Mutational analysis of an antibody Fv directed at arsenate reductase

The target was a bacterial arsenate reductase (glutaredoxin): MSDDTCLYFNPACSNCRGARDLLDERGVPVRIVEYLDERPGREELERLMGMLGIQDPREMMRSKEPQYAELGLATAGRDALLDAIVAHPILLQRPILVRGGRAIIARPPERLLELLAEDPAG

The starting Fv, with its heavy (HC) and light (LC) chains each numbered sequentially, was: VH: EVQLVESGAEVKKPGSSVKVSCKASGDTSEYPMYSWVRQAPGQGLEWMGGIIPKLGYANYAQKFQGRVTITADESTSTAYMELSSLRSEDTAVYYCARDELRESPSSGSYYVMDVWGQGTTVTVSS VL: QSALTQPASVSGSLGQSVTISCTGSSSDIGDDGYVSWYQQHPGKAPNLMIYDDNRASGVSNRFSGSKSGNTASLTISGLQAEDEADYYCSSFNSKGIYVFGGGTKLTVL

Computed backbone of the complex, before any changes:
């Protein structure tokens, strides 16, 4: 299994299962990161933002989770947003495919093909 | 508001192929899918397959695998369905549909066919 | 043979309620399936009525959808003459595949 390819994964999420199945169908080895259990810290979340090419943590968050409204995250600052994800990992959007120092939020799961397509030209 | 306009009716001989077009207008969705659904006379609806044009990804119902090809041209906002090796049983109305991406409470994404074309009648007769 | 089972026909009187059932596997309807309902009048394209437990835009609140176990239901209350049509359930599953039920003809008496 290649260490440079991993999938942030929630087994209860059909998108995550769809993304895993598509990667398997395409013969792409992947390390599964069950982030609700492994609970990414602040530094890991900062790396994800860099690999996703995003500046606002909300772009990798689940705004429909109850905690998002309860904590006022629509108007919160960057530090508060990242702290909220650390405290409540369910707030992290999934699935996220990480490969070769880049990342993509695979919603729908087929979006992951955009990241795979970048590899062959390499 | 999305509108779908399909190409006109076709009469075909057995063994030939048909290619139906579906031109979309007004679609502002980020990752729309376009599906093809057929309905034989007096029969129910039958999903054939669909395409997500932005991703170049097509998926097909098992029944039609190997006979149907679905493609898209983003520059003209047009999807195409080609069905080969036609038989009399392929006589049907062929609908295109635009599938909008939705989110579920279980955090999964799914598609729903929220806009339909007028249908293209294909008659296969010898 | 449809992967989803619907009754071939149902009937109800003006002003009453009817329920149309749609039964399938756990993967098509249960935890992993997302059920939608379509209305089709003769000679017309299908029209989306319900997706999951939501009404499509512009659909009367007389139409509602629900799901319990491997059975989804469409309920139409306050039946009107224009409700007479064919009704199809469909499922979108985790493999990105749609399946349709065989359809139910609703007759308004």
């Amino acid at each position: 299994m290649s260490d440079d390819t991993c999938l942030y994964f929630n087994p209860a999420c059909s998108n995550c299962r769809g993304a895993r199945d598509l990667l398997d169908e395409r013969g792409v080895p992947v390390r599964i990161v069950e982030y609700l259990d492994e609970r990414p810290g602040r530094e890991e979340l900062e790396r994800l933002m860099g690999m996703l090419g995003i500046q606002d943590p909300r772009e990798m968050m689940r705004s429909k989770e109850p905690q998002y409204a309860e904590l006022g995250l629509a108007t919160a600052g960057r530090d508060a947003l990242l702290d909220a994800i650390v405290a409540h990992p369910i707030l992290l959007q999934r699935p996220i495919l990480v490969r070769g120092g880049r990342a993509i939020i695979a919603r729908p799961p087929e979006r992951l093909l955009e990241l795979l397509a970048e590899d062959p030209a390499g | 508001e999305v509108q779908l306009v399909e190409s006109g009716a076709e009469v075909k001989k057995p063994g030939s192929s048909v290619k139906v077009s579906c031109k979309a207008s007004g679609d502002t969705s980020e990752y729309p899918m376009y599906s093809w659904v057929r309905q034989a006379p007096g029969q129910g609806l039958e999903w054939m397959g669909g395409i997500i044009p932005k991703l170049g990804y097509a998926n097909y119902a098992q029944k039609f695998q190997g006979r149907v090809t679905i493609t898209a041209d983003e520059s003209t906002s047009t999807a195409y369905m080609e069905l080969s090796s036609l038989r009399s049983e392929d006589t049907a109305v062929y609908y295109c549909a635009r599938d909008e991406l939705r989110e579920s409470p279980s955090s999964g994404s799914y598609y729903v066919m929220d806009v339909w074309g007028q249908g293209t009648t294909v008659t296969v007769s010898s | 043979q449809s992967a989803l089972t619907q009754p071939a026909s149902v009937s109800g009187s003006l002003g009453q309620s009817v329920t149309i059932s749609c039964t399938g596997s756990s993967s098509d309807i249960g935890d992993d399936g997302y059920v939608s309902w379509y209305q089709q009048h003769p000679g017309k394209a299908p029209n989306l009525m319900i997706y999951d437990d939501n009404r499509a835009s512009g659909v009367s609140n007389r139409f509602s959808g629900s799901k319990s176990g491997n059975t989804a239901s469409l309920t139409i209350s306050g039946l009107q003459a224009e409700d007479e049509a064919d009704y199809y359930c469909s499922s979108f599953n985790s493999k990105g595949i749609y399946v349709f039920g065989g359809g139910t003809k609703l007759t308004v008496l």

All structures and binding outcomes described here came from computation rather than experiment.

The first trial put valine in place of HC Tyr57, a mutation predicted to be strongly affinity-reducing. In the starting design, which served as the initial template, this CDR-H2 tyrosine lay against Glu110 and Leu113 on a target helix. The variant could not be placed reliably on the target, so its contacts were unknown, and the tyrosine was kept.

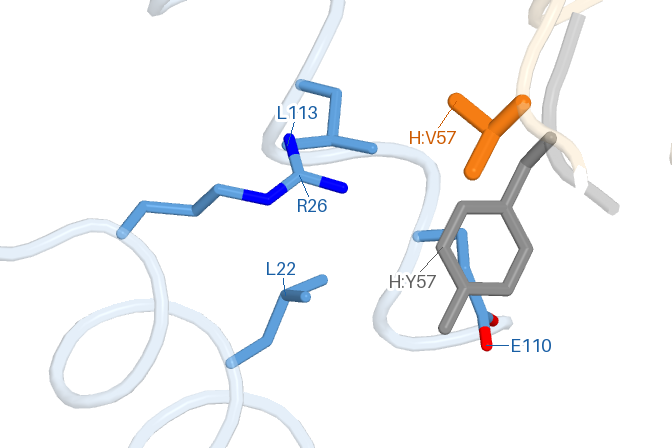
Valine (orange) in place of HC Tyr57 (gray), with target residues Leu22, Arg26, Glu110 and Leu113 in blue. Throughout, dashed lines are the polar contacts of just the one model drawn; the discussion ignores those that don't recur across predictions.

The predicted effect of leucine in place of HC Ser109, in CDR-H3, was to improve binding. Serine had hydrogen-bonded to target Asn15. Leucine gave up the side-chain bond but kept a backbone one, and packed against target Asn15 and Arg107, suggesting that the site rewarded added nonpolar surface. Elsewhere, HC Glu103 gained a salt bridge to target Lys64 and HC Ser107 a backbone hydrogen bond to target Asn15, while LC Tyr34 lost its bond to target Ser14. This variant became the template.

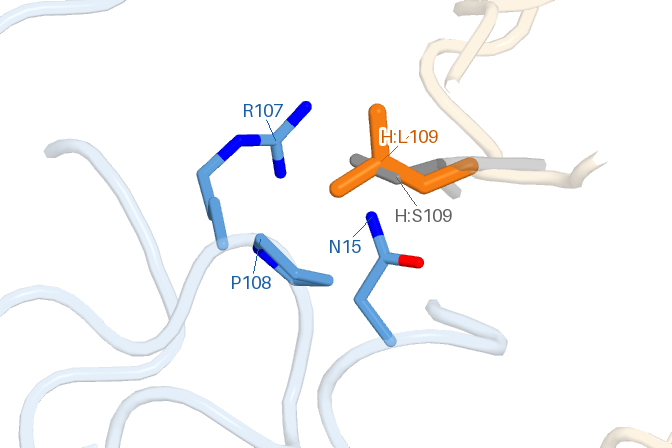
Leucine in place of HC Ser109, beside target Asn15, Arg107 and Pro108.

Arginine in place of HC Glu103 amounted to a large downgrade in predicted binding. This CDR-H3 glutamate bridged two basic loop residues of the target, Lys64 and Arg107. No dependable bound structure emerged for the variant, but reversing the charge would be expected to replace both salt bridges with repulsion.

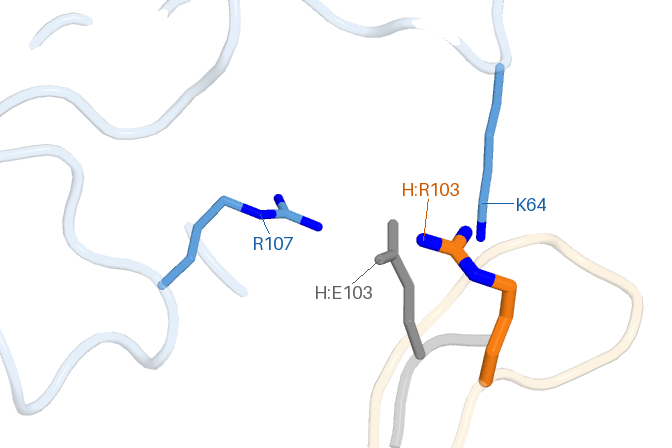
Arginine in place of HC Glu103, overlaid on the template's pose near target Lys64 and Arg107.

The variant with aspartate in place of HC Glu103 was expected to bind far less tightly than the template. Its position on the target was uncertain. Aspartate retains the negative charge but is one methylene shorter, which suggested that pairing with target Lys64 and Arg107 depended on reach as well as charge.

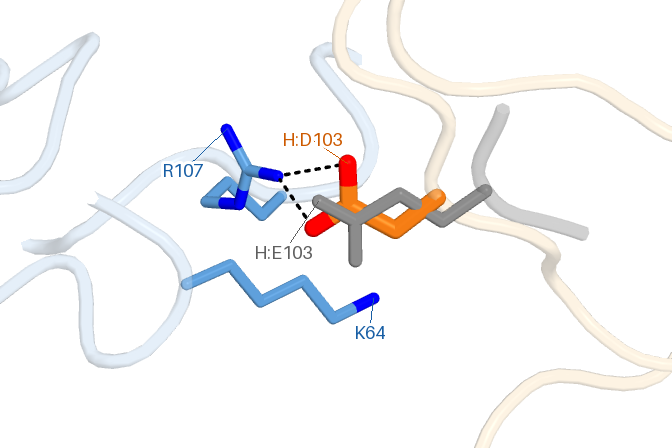
Aspartate in place of HC Glu103, with target Lys64 and Arg107.

Modeling suggested that, with leucine in place of HC Tyr111, the binder lost much of its affinity. This CDR-H3 tyrosine only grazed target Pro108, and the variant gave no trustworthy complex, so the contacts did not explain the loss. The ring may instead have supported the conformation of its own loop.

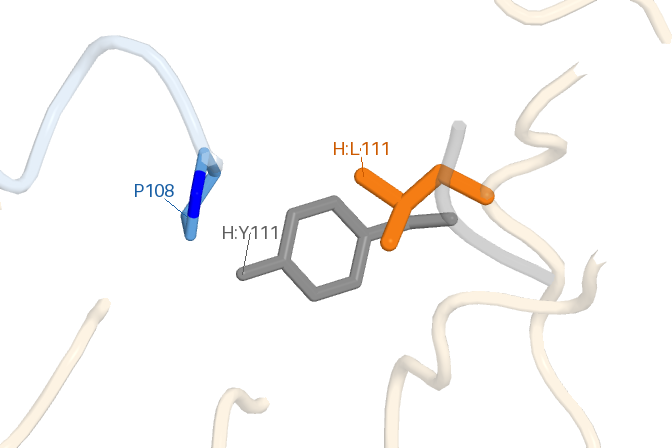
Leucine in place of HC Tyr111, superimposed on the template's pose beside target Pro108.

Arginine in place of HC Tyr57 was classed by the calculations as strongly affinity-reducing. Although an arginine might in principle have paired with target Glu110, no convincing arrangement was found. A flexible, charged side chain was probably a poor substitute for the ring that rested on target Glu110 and Leu113.

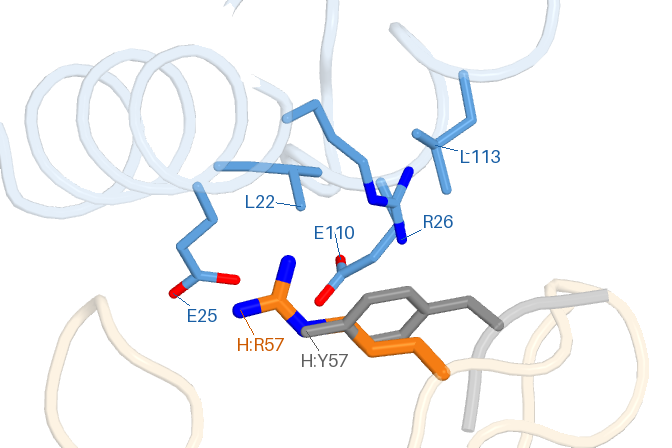
Arginine in place of HC Tyr57, among target Leu22, Glu25, Arg26, Glu110 and Leu113.

What tyrosine in place of HC Leu101 did to predicted binding was to reduce it sharply. The leucine, in CDR-H3, made a nonpolar contact with target Pro108. The variant's binding mode was unresolved, but a longer, rigid ring with a polar tip may not have fitted the same space.

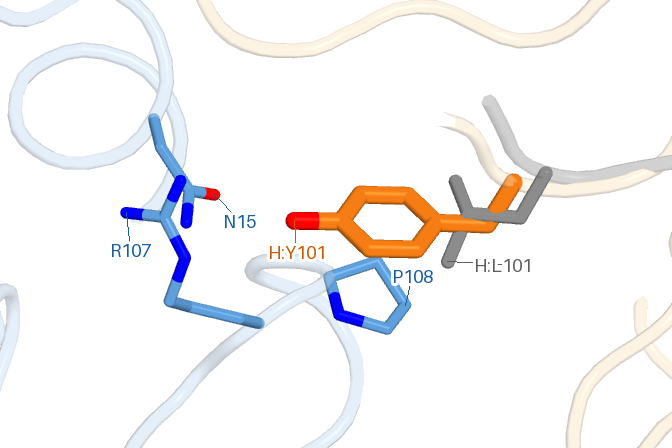
Tyrosine in place of HC Leu101, near target Asn15, Arg107 and Pro108.

Methionine in place of HC Tyr111 represented a major downgrade in computed binding. The tyrosine's marginal contact with target Pro108 again offered little explanation, and the new contacts could not be assigned. Since neither leucine nor methionine could stand in for it, hydrophobicity alone appeared insufficient here.

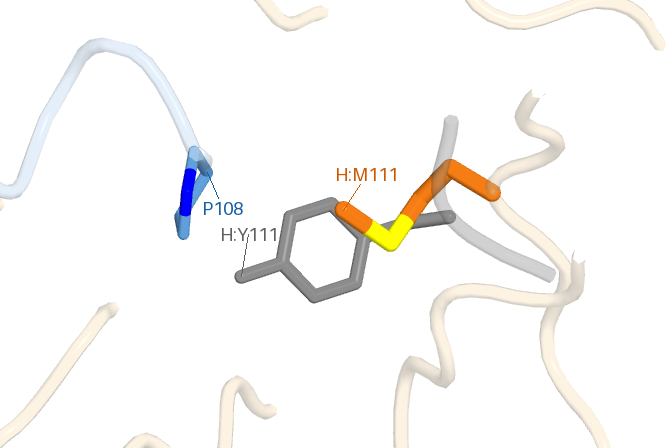
Methionine in place of HC Tyr111, laid onto the template's pose next to target Pro108.

With tryptophan in place of HC Tyr57, the Fv was expected to bind much more weakly than the template. The model did not settle on a credible complex. Aromatic character alone thus seemed unable to reproduce the tyrosine's fit against target Glu110 and Leu113, perhaps because the indole is larger and lacks the hydroxyl. The template still carried only HC Leu109 as a change from the start.

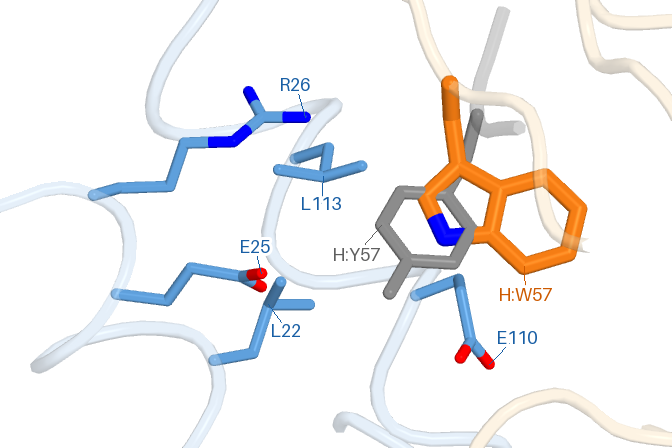
Tryptophan in place of HC Tyr57, with target Leu22, Glu25, Arg26, Glu110 and Leu113.

Modeling indicated that, with aspartate in place of HC Gly108, the binder gained affinity. The CDR-H3 glycine had only brushed target Ser14 and Asn15, whereas aspartate formed a hydrogen bond to that serine. HC Ser107 lost its backbone bond to target Asn15, and HC Leu109 its packing on the same residue. The new polar contact, possibly helped by a less flexible backbone, appeared to outweigh these losses, and the mutation joined HC Leu109 in the template.

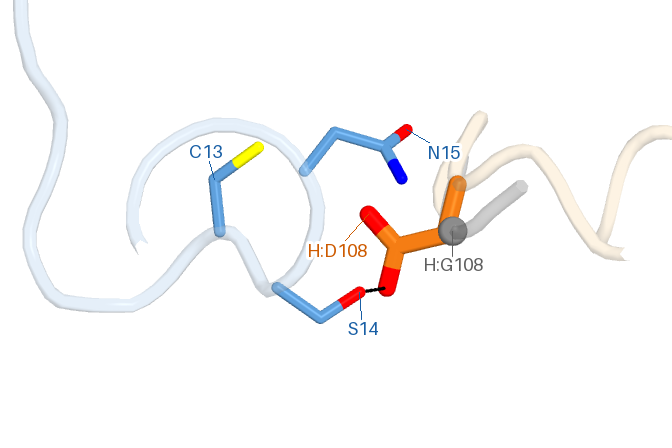
Aspartate in place of HC Gly108, beside target Cys13, Ser14 and Asn15.

Aspartate in place of HC Leu109 was predicted to be severely affinity-reducing. In the current template, leucine lay against target Arg107 and Pro108 and made a backbone hydrogen bond to target Asn15. The variant had no well-defined placement. Together with the earlier advantage of leucine over serine, this suggested that the position favored nonpolar bulk over a small polar group, even an acidic one beside an arginine.

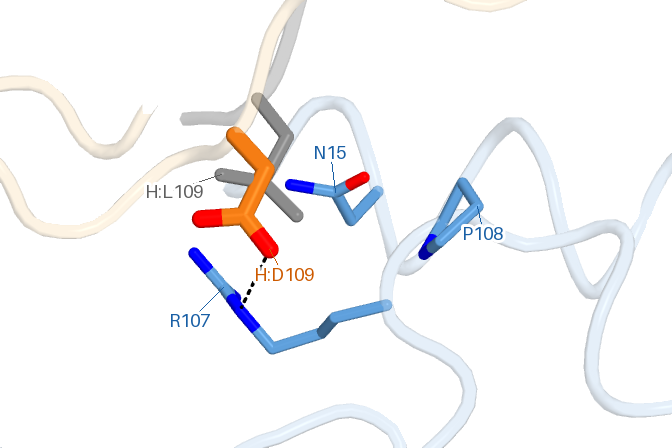
Aspartate in place of HC Leu109, near target Asn15, Arg107 and Pro108.

The computed effect of isoleucine in place of HC Tyr57 was to weaken binding greatly. The tyrosine now touched target Leu22 as well as Glu110 and Leu113, spanning two helices. Isoleucine, like valine, yielded no reliable complex, and a branched aliphatic group presumably could not mimic the flat ring on this surface.

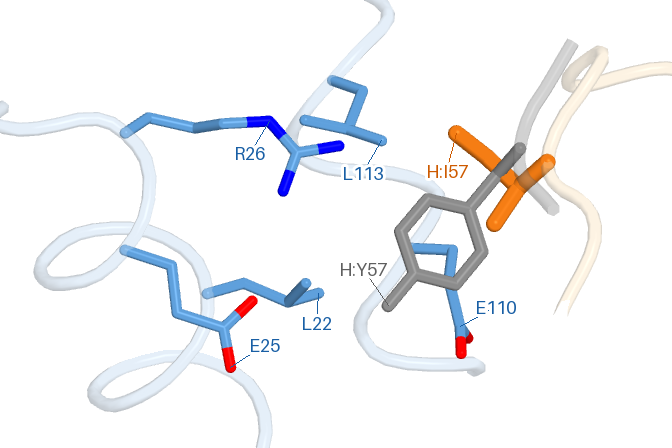
Isoleucine in place of HC Tyr57, among target Leu22, Glu25, Arg26, Glu110 and Leu113.

Proline in place of HC Glu103 was a steep downgrade in modeled binding. The bound geometry was uncertain, but proline has no carboxylate to offer target Lys64 and Arg107, and it may also have distorted CDR-H3. Glutamate was retained.

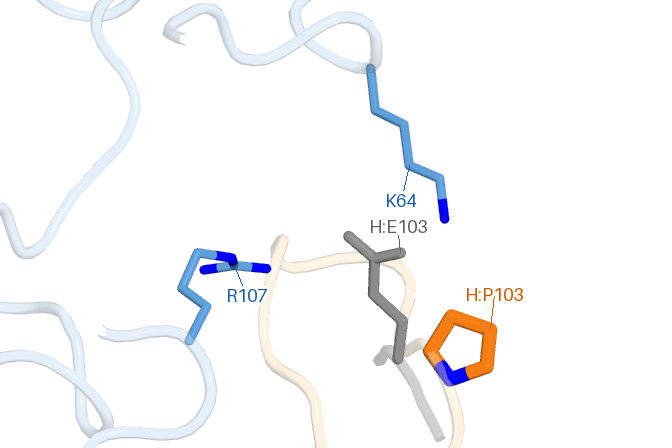
Proline in place of HC Glu103, overlaid on the template's pose with target Lys64 and Arg107.

The variant with arginine in place of LC Gly96 was expected to bind more tightly than the template. This CDR-L3 glycine had made no persistent contact with the target. Arginine reached across to lie against target Pro109 and form a salt bridge with target Glu110, while HC Tyr31 gained packing against target Glu114. A long side chain with a positive tip seemed well suited to a proline next to an acidic residue. The mutation was carried forward with HC Asp108 and HC Leu109.

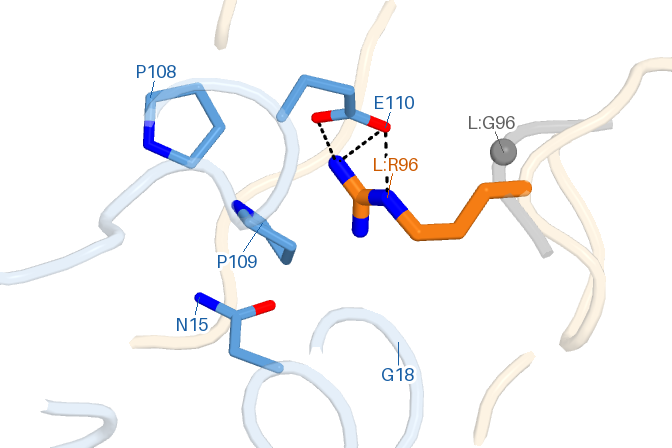
Arginine in place of LC Gly96, with target Asn15, Gly18, Pro108, Pro109 and Glu110.

Modeling suggested that, with tyrosine in place of LC Arg96, the binder lost a great deal of affinity. Tyrosine packed against target Pro109 and Glu110, but the salt bridge was gone, and HC Tyr31 lost both its hydrogen bond and its packing with target Glu114. A hydrogen bond from HC Ser107 to target Arg62 and renewed contact between HC Leu109 and target Asn15 did not compensate. The arginine's benefit therefore probably depended on charge as well as bulk, and it stayed in the template.

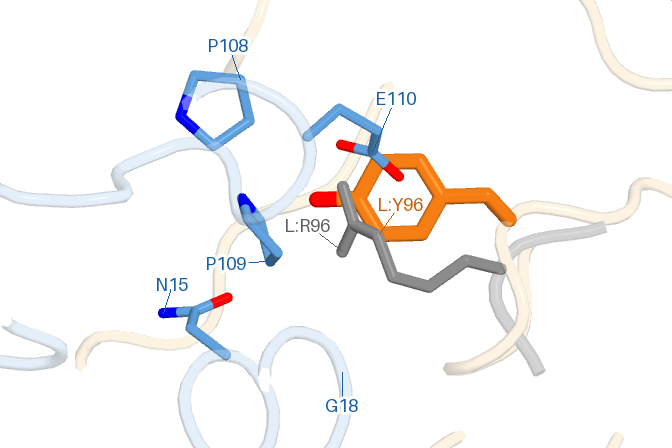
Tyrosine in place of LC Arg96, near target Asn15, Gly18, Pro108, Pro109 and Glu110.

Serine in place of HC Tyr57 was computed to be affinity-reducing, and was not adopted. Serine still touched target Glu110 but no longer reached Leu22 or Leu113. HC Tyr31 also lost its contacts with target Glu114, while HC Ser107 and HC Leu109 regained theirs with target Asn15. Uncovering the two target leucines plausibly contributed to the decline, although the contacts did not explain why serine cost less than the larger replacements.

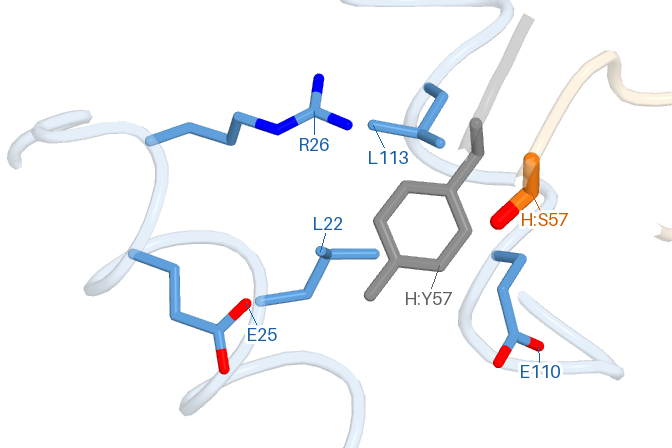
Serine in place of HC Tyr57, with target Leu22, Glu25, Arg26, Glu110 and Leu113.

The best design overall combined aspartate in place of HC Gly108, leucine in place of HC Ser109 and arginine in place of LC Gly96. It was predicted to bind far better than the starting Fv, and its interface was modeled with confidence.

Its sequence was: VH: EVQLVESGAEVKKPGSSVKVSCKASGDTSEYPMYSWVRQAPGQGLEWMGGIIPKLGYANYAQKFQGRVTITADESTSTAYMELSSLRSEDTAVYYCARDELRESPSSDLYYVMDVWGQGTTVTVSS VL: QSALTQPASVSGSLGQSVTISCTGSSSDIGDDGYVSWYQQHPGKAPNLMIYDDNRASGVSNRFSGSKSGNTASLTISGLQAEDEADYYCSSFNSKRIYVFGGGTKLTVL

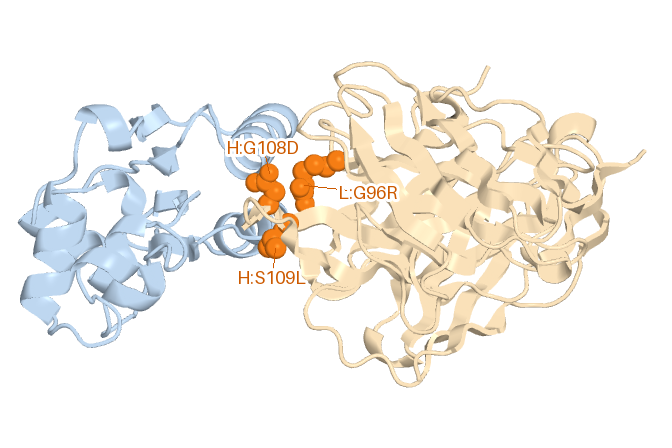
The whole final complex, with the target in pale blue, the binder in pale orange and the side chains that differ from the start as orange spheres.

Taken together, the predictions favored a binder that covered the target from Arg107 to Glu114 with closely fitting side chains. HC Leu101 and HC Leu109 supplied aliphatic packing on target Pro108, with the latter also lying along target Arg107. HC Ile52 and HC Leu55 met the target helix around Glu110, HC Tyr57 spanned target Leu22, Glu110 and Leu113, and HC Tyr31 both packed against and hydrogen-bonded to target Arg111 and Glu114. Around this packing, the models favored complementary polar groups: glutamate at HC 103 for target Lys64 and Arg107, arginine at LC 96 for target Glu110, and aspartate at HC 108 for target Ser14. LC Asp32 added a salt bridge to target Arg17, and HC Ser107 a backbone hydrogen bond to target Arg107, although these two, like HC Tyr31, Ile52 and Leu55, were never varied.

The predictions argued against shortening, removing or reversing the acidic side chain at HC 103, putting a small polar residue at HC 109, enlarging HC Leu101 to tyrosine, or trading the charge at LC 96 for a neutral ring. They also favored keeping tyrosine at HC 57, where every substitute fared worse, and at HC 111, where it seemed to matter despite making very little contact with the target.